Stepwise changes to a minibinder for the response regulator MprA

The target was the response regulator MprA from Pirellulaceae, possibly a single domain of it.

Target sequence: MTPRLLISDDDQALRQSLAEAMERIGFEVILAADGQEAFEVLAVTPVHLALVDVHMPRLSGLQLIERLRESQLQLPCILMSAALDESIRHEAAAMRVFRIIGKPFRLAEIAKTVQLGLAEHYGWAG

Starting binder: NVNVILVALIKFRLRSKKTGRVSNRYGLARYVVEKEPDNPEVTREELKKLGEVIRKRRKDITREYEARGYDVKPRVEKLGIIIMPAPNQ

Structure prediction before any mutation:
Amino acid sequence: MTPRLLISDDDQALRQSLAEAMERIGFEVILAADGQEAFEVLAVTPVHLALVDVHMPRLSGLQLIERLRESQLQLPCILMSAALDESIRHEAAAMRVFRIIGKPFRLAEIAKTVQLGLAEHYGWAG
Amino acid sequence: NVNVILVALIKFRLRSKKTGRVSNRYGLARYVVEKEPDNPEVTREELKKLGEVIRKRRKDITREYEARGYDVKPRVEKLGIIIMPAPNQ
């Protein structure tokens, strides 16, 4: 079974770089340019993990995850943020976000975190 | 009122002309219509509108990847209808 990821970020260049990196290590990737698009993707097809930017138009990453939890979706989520503060950390913890990663980051760091999330939530110990 | 969101998930199978590597990308086509909560049924005309959006989205994304050096095979993989409360004005 091929792991399927949602990557949601309004920065097109970063989105494409992440997609290429994740595909090279064996993931199937679905891209969204904002939180509303991400929600609509998740409503029509399942994914195993979501990699989500905090700051997106229409729905923020935190608002997206809040809606997912209201819909009973237990999807593991990794938040990406250029501007981490204690408010974001507290909201993420309340919504059971798996990890928060600050921008800028290395692609290897993201890959490791995604693999860890899949191992922890699905037992895919690679 | 409610928003009735007609969506199509389009799979783009890519083959790099330089390396021969195969990968998949996805695009979303969407058409939103506002309706009353007790009559949210999708009409044939609204489905035709989604079809027009799908054709444009497939064409635009295919051209983008072809310009980047890929052979591209698009296919609609999933269709969906999402009903949500209309946002406050």

Nothing was measured in a lab: every structure and outcome here was computed.

Step 1 changed the binder's leucine 9 to alanine, and predicted binding was much weaker than for the parent, the best design so far. From the binder's first strand, Leu9 had rested against target Ile30 and Thr45. The variant could not be placed reliably on the target, which suggested that a methyl group was too small to cover this patch.

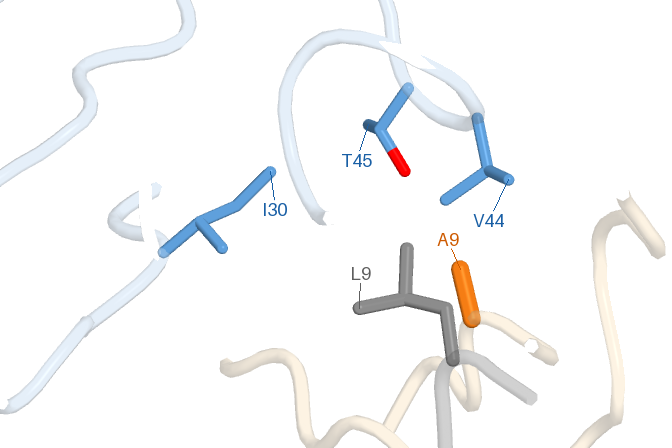
Leucine 9 to alanine near target Ile30, Val44 and Thr45, with the old side chain gray, the new one orange and the target's residues blue. In every panel, a dashed line is a polar contact in that particular model; the text counts only contacts that most of the models share.

Step 2, glutamate 64 to aspartate, left predicted binding essentially unchanged. Glu64, on the binder's helix, had hydrogen bonded to target Gln12, whereas the shorter aspartate made no lasting contact. That bond appeared dispensable, and the parent was retained.

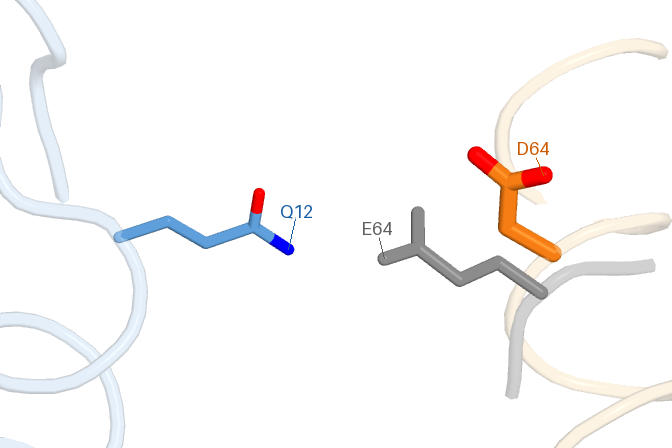
Glutamate 64 to aspartate beside target Gln12.

Step 3 combined leucine 28 to phenylalanine with arginine 30 to lysine and was computed to be unfavorable. On the binder's second strand, Leu28 had lain against target Glu37, Glu40 and Val41, while Arg30 formed a salt bridge with target Glu40 despite the nearby positive charge of target Arg58. The variant's placement was uncertain. The ring may have fitted poorly, or lysine may have been an inadequate substitute for arginine's broad charged group.

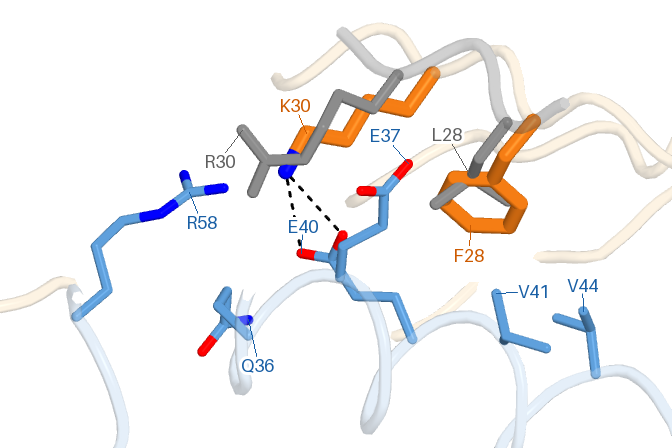
Leucine 28 to phenylalanine and arginine 30 to lysine, with target Glu37, Glu40, Val41 and Arg58.

In step 4, lysine 11 to glutamate and tyrosine 26 to lysine made predicted binding far weaker. Binder Lys11 had formed a salt bridge with target Glu28. Binder Tyr26 had hydrogen bonded to target Arg4 and Glu28 and covered the target strand from Glu28 to Ile30. No dependable complex emerged. Either replacement could have introduced repulsion, Glu11 with target Glu28 or Lys26 with target Arg4.

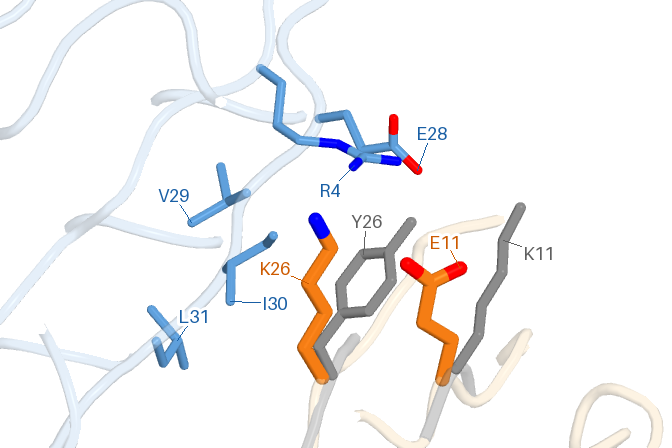
Lysine 11 to glutamate and tyrosine 26 to lysine, laid onto the parent's pose near target Arg4, Glu28 and Ile30.

Step 5 changed asparagine 3 to isoleucine, tyrosine 26 to methionine and leucine 50 to phenylalanine, with a computed effect that was about neutral. Binder positions 3 and 50 stayed clear of the target. Met26 lost the tyrosine's hydrogen bonds but still touched target Ile30. Elsewhere, binder Arg21 and Arg68 met target Arg24 and Gln16, respectively, and binder Met84 left target Phe39. Nonpolar contact at position 26 may have been enough in this combination. The parent stayed.

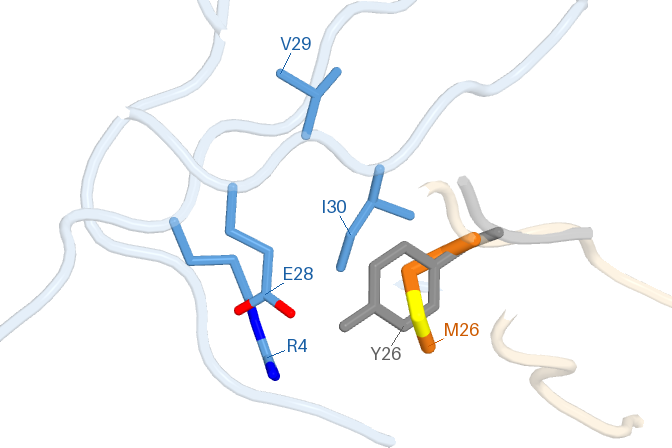
Tyrosine 26 to methionine, with target Arg4, Glu28, Val29 and Ile30.

Step 6 paired tyrosine 26 to lysine with arginine 30 to glutamine, and was computed to be strongly unfavorable. The model could not settle on a binding position. Lys26 again put a charge where a ring had covered target Ile30, and neutral Gln30 could not form the salt bridge to target Glu40. Their separate costs were unknown.

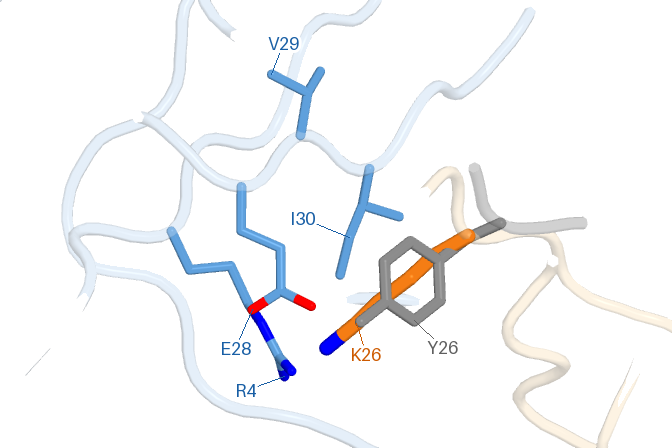
Tyrosine 26 to lysine, laid onto the parent's pose near target Arg4, Glu28, Val29 and Ile30.

With serine 23 to proline and glutamate 64 to aspartate in step 7, predicted binding became much weaker. No trustworthy pose was found. Since Asp64 alone had been neutral, the proline was the likely cause. Binder Ser23 had only grazed target Glu23, but proline lacks a backbone amide hydrogen and may have distorted the second strand, which carried much of the interface.

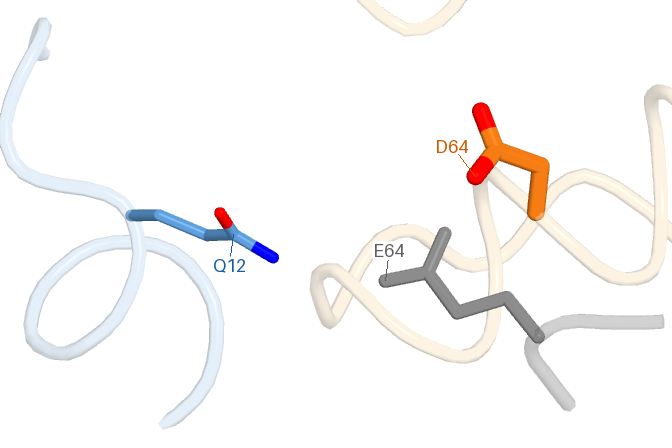
Glutamate 64 to aspartate, laid onto the parent's pose beside target Gln12.

Step 8, arginine 58 to isoleucine with glutamate 77 to glycine, gave stronger predicted binding. Position 58 on the binder's helix had no lasting target contact before or after. Gly77, in the third strand, gave up a salt bridge to target Arg4, and binder Val7 lost touch with target Val44. These contacts did not explain the gain. The variant became the parent, carrying both replacements forward.

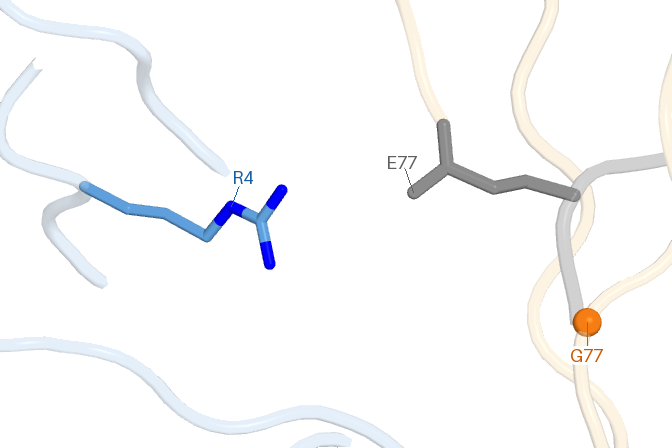
Glutamate 77 to glycine beside target Arg4.

Step 9 introduced arginine 25 to asparagine and leucine 79 to valine, a pair computed to be highly unfavorable. Binder Arg25's salt bridge with target Glu23 became a hydrogen bond from the shorter, neutral Asn25, and position 79 lost its light touch on target Val44. The binder shifted, bringing its Leu28 against target Val41 and its Val7 away from target Glu40. Losing the charge pair was a plausible cause, though it was not tested alone.

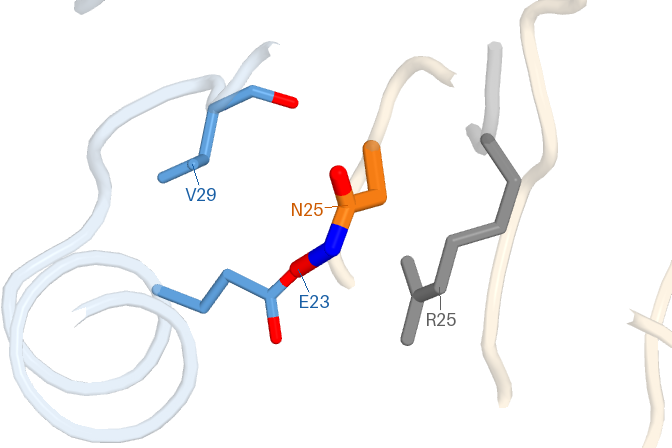
Arginine 25 to asparagine, with target Glu23 and Val29.

Step 10 changed leucine 28 to glutamate, arginine 30 to lysine and lysine 78 to tryptophan. Predicted binding was far weaker, and the modelled arrangement was unreliable. Binder Leu28 had by now only brushed target Glu37, Glu40 and Val41, but an acid there would probably be repelled by the two glutamates. Lys30 could also have altered the bridge to target Glu40, and Trp78 added bulk where lysine had skimmed target Val44.

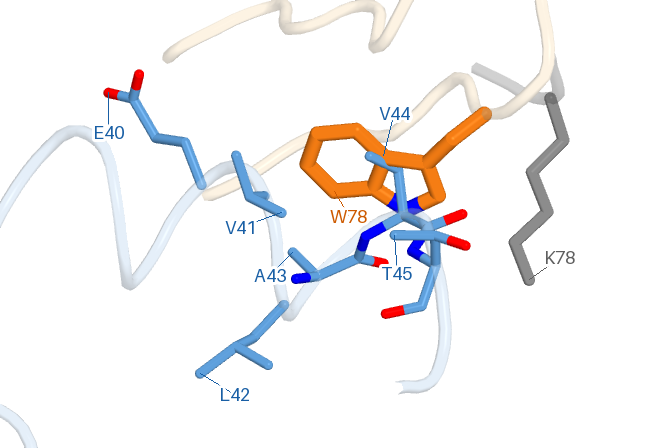
Lysine 78 to tryptophan, laid onto the parent's pose near target Ala43, Val44 and Thr45.

In step 11, arginine 25 to methionine, tyrosine 26 to phenylalanine and leucine 28 to isoleucine were together computed to be very unfavorable. The binder found no well-defined position. Met25 lacked the charge that paired with target Glu23, Phe26 lacked the hydroxyl for bonding to target Glu28, and Ile28 moved a branch closer to the backbone. Step 5 had tolerated losing that hydroxyl, which cast some suspicion on the other two changes.

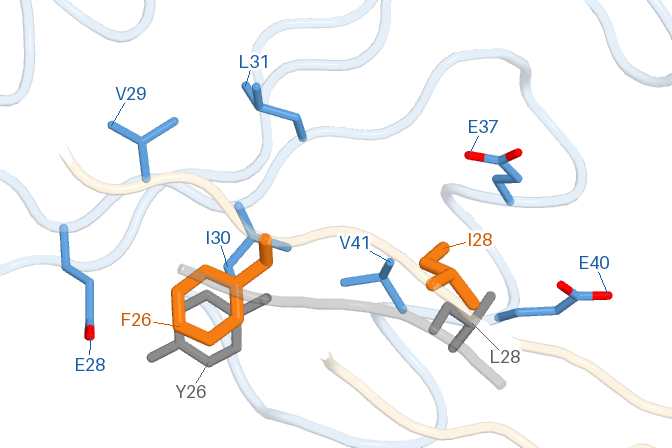
Tyrosine 26 to phenylalanine and leucine 28 to isoleucine, with target Glu28, Ile30, Glu37, Glu40 and Val41.

Step 12, isoleucine 5 to arginine with leucine 9 to glutamine, left predicted binding much weaker. In the binder's first strand, Ile5 had lightly touched target Gln36 and Glu40, and Leu9 had leaned on target Thr45. The variant gave no credible complex. As with step 1, the result fitted a need for leucine's nonpolar surface at position 9, although Arg5 may have contributed.

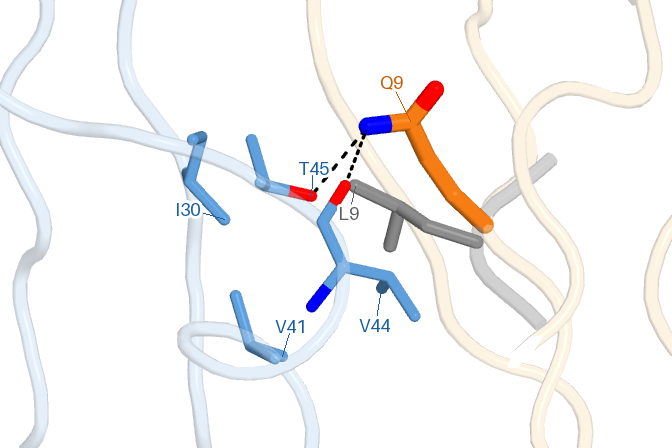
Leucine 9 to glutamine, with target Ile30, Val41, Val44 and Thr45.

Step 13 brought together leucine 9 to phenylalanine, tyrosine 26 to glutamate and arginine 30 to tryptophan. The computed effect was strongly unfavorable, with the binder's placement unresolved. Phe9 may have been too bulky beside target Thr45, Glu26 would face the like charge of target Glu28, and Trp30 could not form a salt bridge with target Glu40. Any of these could have been responsible.

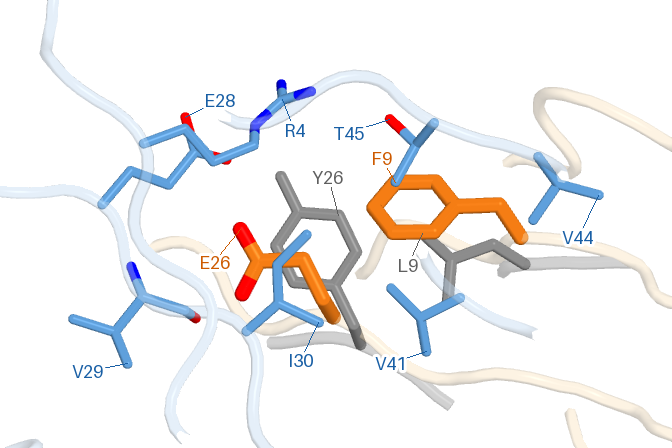
Leucine 9 to phenylalanine and tyrosine 26 to glutamate, laid onto the parent's pose near target Arg4, Glu28, Ile30 and Thr45.

Predicted binding was far weaker in step 14, which changed isoleucine 5 to methionine and arginine 30 to tryptophan. No pose was convincing. Binder Ile5 had been peripheral and methionine kept it nonpolar, so the likelier cost was trading Arg30's bridge to target Glu40 for a large neutral ring, even though this removed a like charge near target Arg58.

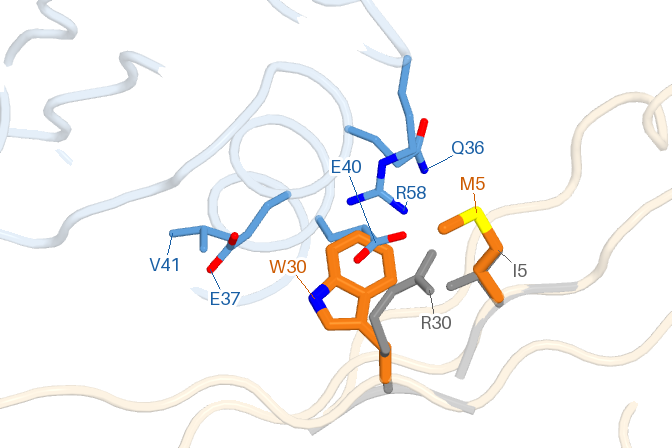
Isoleucine 5 to methionine and arginine 30 to tryptophan, laid onto the parent's pose near target Gln36, Glu40 and Arg58.

Step 15, glycine 27 to tyrosine, was computed to be favorable. Gly27, in the binder's second strand, had made no lasting target contact. Tyr27 hydrogen bonded to target Gln16 and lay against target Leu31. Binder Arg25 also gained contacts with target Gln16 and Ala19, and binder Ser23 settled against target Glu23, while binder Val7 left target Glu40. Tyrosine probably suited the site by offering both a nonpolar ring and a polar tip, and it generally favors strands more than glycine does. This variant became the parent.

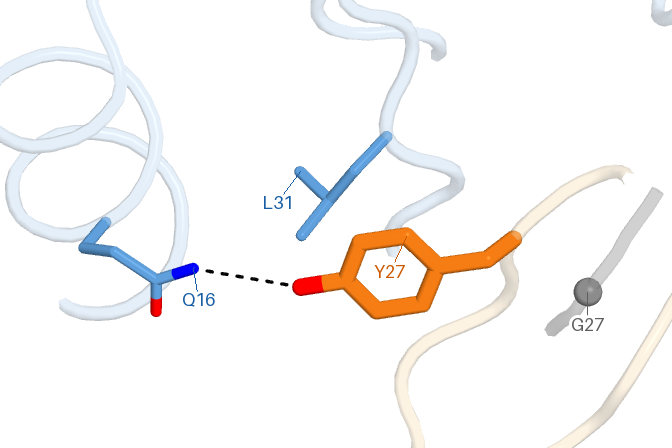
Glycine 27 to tyrosine, with target Gln16 and Leu31.

Step 16 changed arginine 21 to lysine, arginine 25 to glutamine and tyrosine 27 to methionine, and predicted binding was weaker. Lys21 lost the arginine's hydrogen bond to the backbone of target Glu23. Gln25 only skimmed that glutamate, giving up the salt bridge and contacts with target Gln16, Ala19, Val29 and Leu31. Met27 kept neither of the tyrosine's contacts. Binder Tyr26 also lost its backbone hydrogen bonds to target Val29 and Leu31, suggesting that the paired strands had loosened. Contacts regained by binder Val7, Leu9 and Lys11 apparently did not compensate.

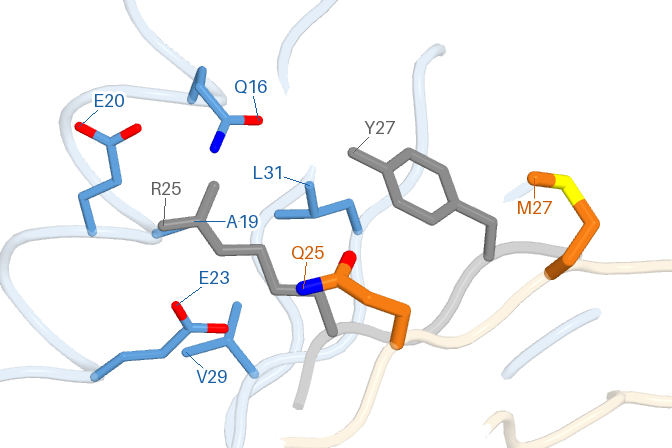
Arginine 25 to glutamine and tyrosine 27 to methionine, with target Gln16, Ala19, Glu23, Val29 and Leu31.

Step 17, methionine 84 to isoleucine, was computed to be unfavorable. From the binder's third strand, Met84 had rested on target Phe39, whereas Ile84 only brushed that ring and target Gln36. Binder Ser23 also lost contact with target Glu23. The shorter, branched side chain probably could not reach the ring as well as flexible methionine.

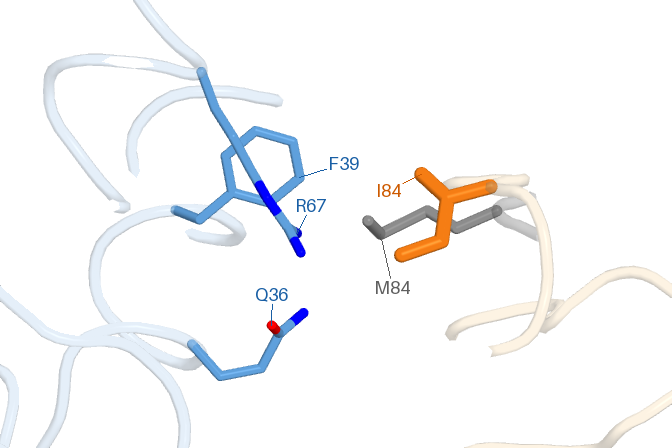
Methionine 84 to isoleucine, with target Gln36, Phe39 and Arg67.

Step 18 combined proline 40 to valine, leucine 50 to phenylalanine and glycine 77 to glutamate, and predicted binding was stronger. Binder positions 40, in a loop, and 50, in the helix, made no lasting target contact in either form. Glu77 restored the salt bridge to target Arg4, and binder Tyr26 regained its hydrogen bond to the same arginine. Those contacts may have helped, but step 8 had improved while losing the bridge, so Glu77 could not be given the credit. All three replacements were kept.

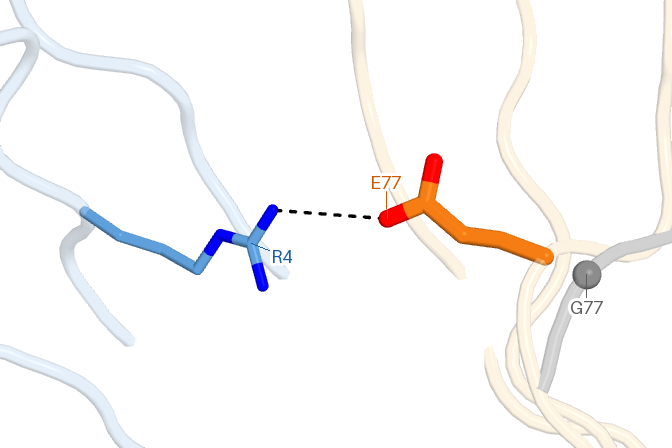
Glycine 77 to glutamate beside target Arg4.

The step 18 design was the best overall, with a confidently modelled interface and much stronger predicted binding than the start. It differed from the start by Tyr27, Val40, Phe50 and Ile58, position 77 having returned to glutamate.

Final binder: NVNVILVALIKFRLRSKKTGRVSNRYYLARYVVEKEPDNVEVTREELKKFGEVIRKRIKDITREYEARGYDVKPRVEKLGIIIMPAPNQ

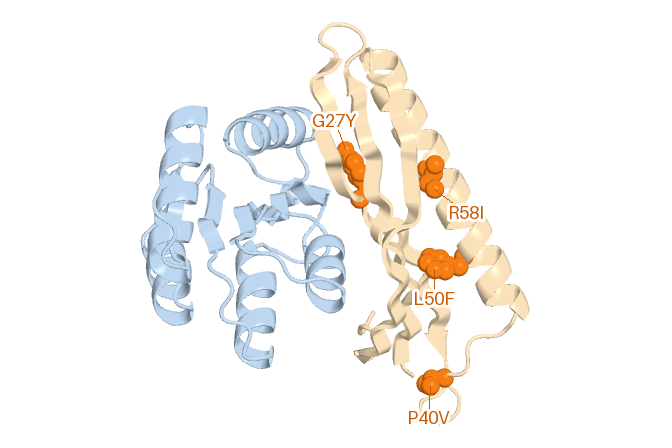
The whole final complex, with the target pale blue, the binder pale orange and the side chains that differ from the start as orange spheres.

For this target, the predictions favored a binder strand paired through its backbone with target Val29 and Leu31. Along that strand they favored a long, positive Arg25 for target Glu23, Tyr26 over target Ile30 and bonded to Arg4 and Glu28, and Tyr27 spanning target Gln16 and Leu31. Methionine was tolerated at position 26 in one combination. Binder Leu28 and Arg30 complemented the target helix bearing Glu40 and Val41. On the flanking strands, the predictions favored a medium-sized nonpolar Leu9 by target Thr45 and a flexible Met84 on target Phe39. Single replacements supported the choices at positions 9, 27 and 84, while the others rested on combined changes.

The predictions disfavored shrinking Leu9, putting a branched isoleucine at 84 or placing proline at 23 in the pairing strand. They also went against every variant that put a charge at binder position 26 or replaced Arg25, Leu28 or Arg30. The hydrogen bond to target Gln12 appeared optional, and the value of the salt bridge to target Arg4 remained uncertain.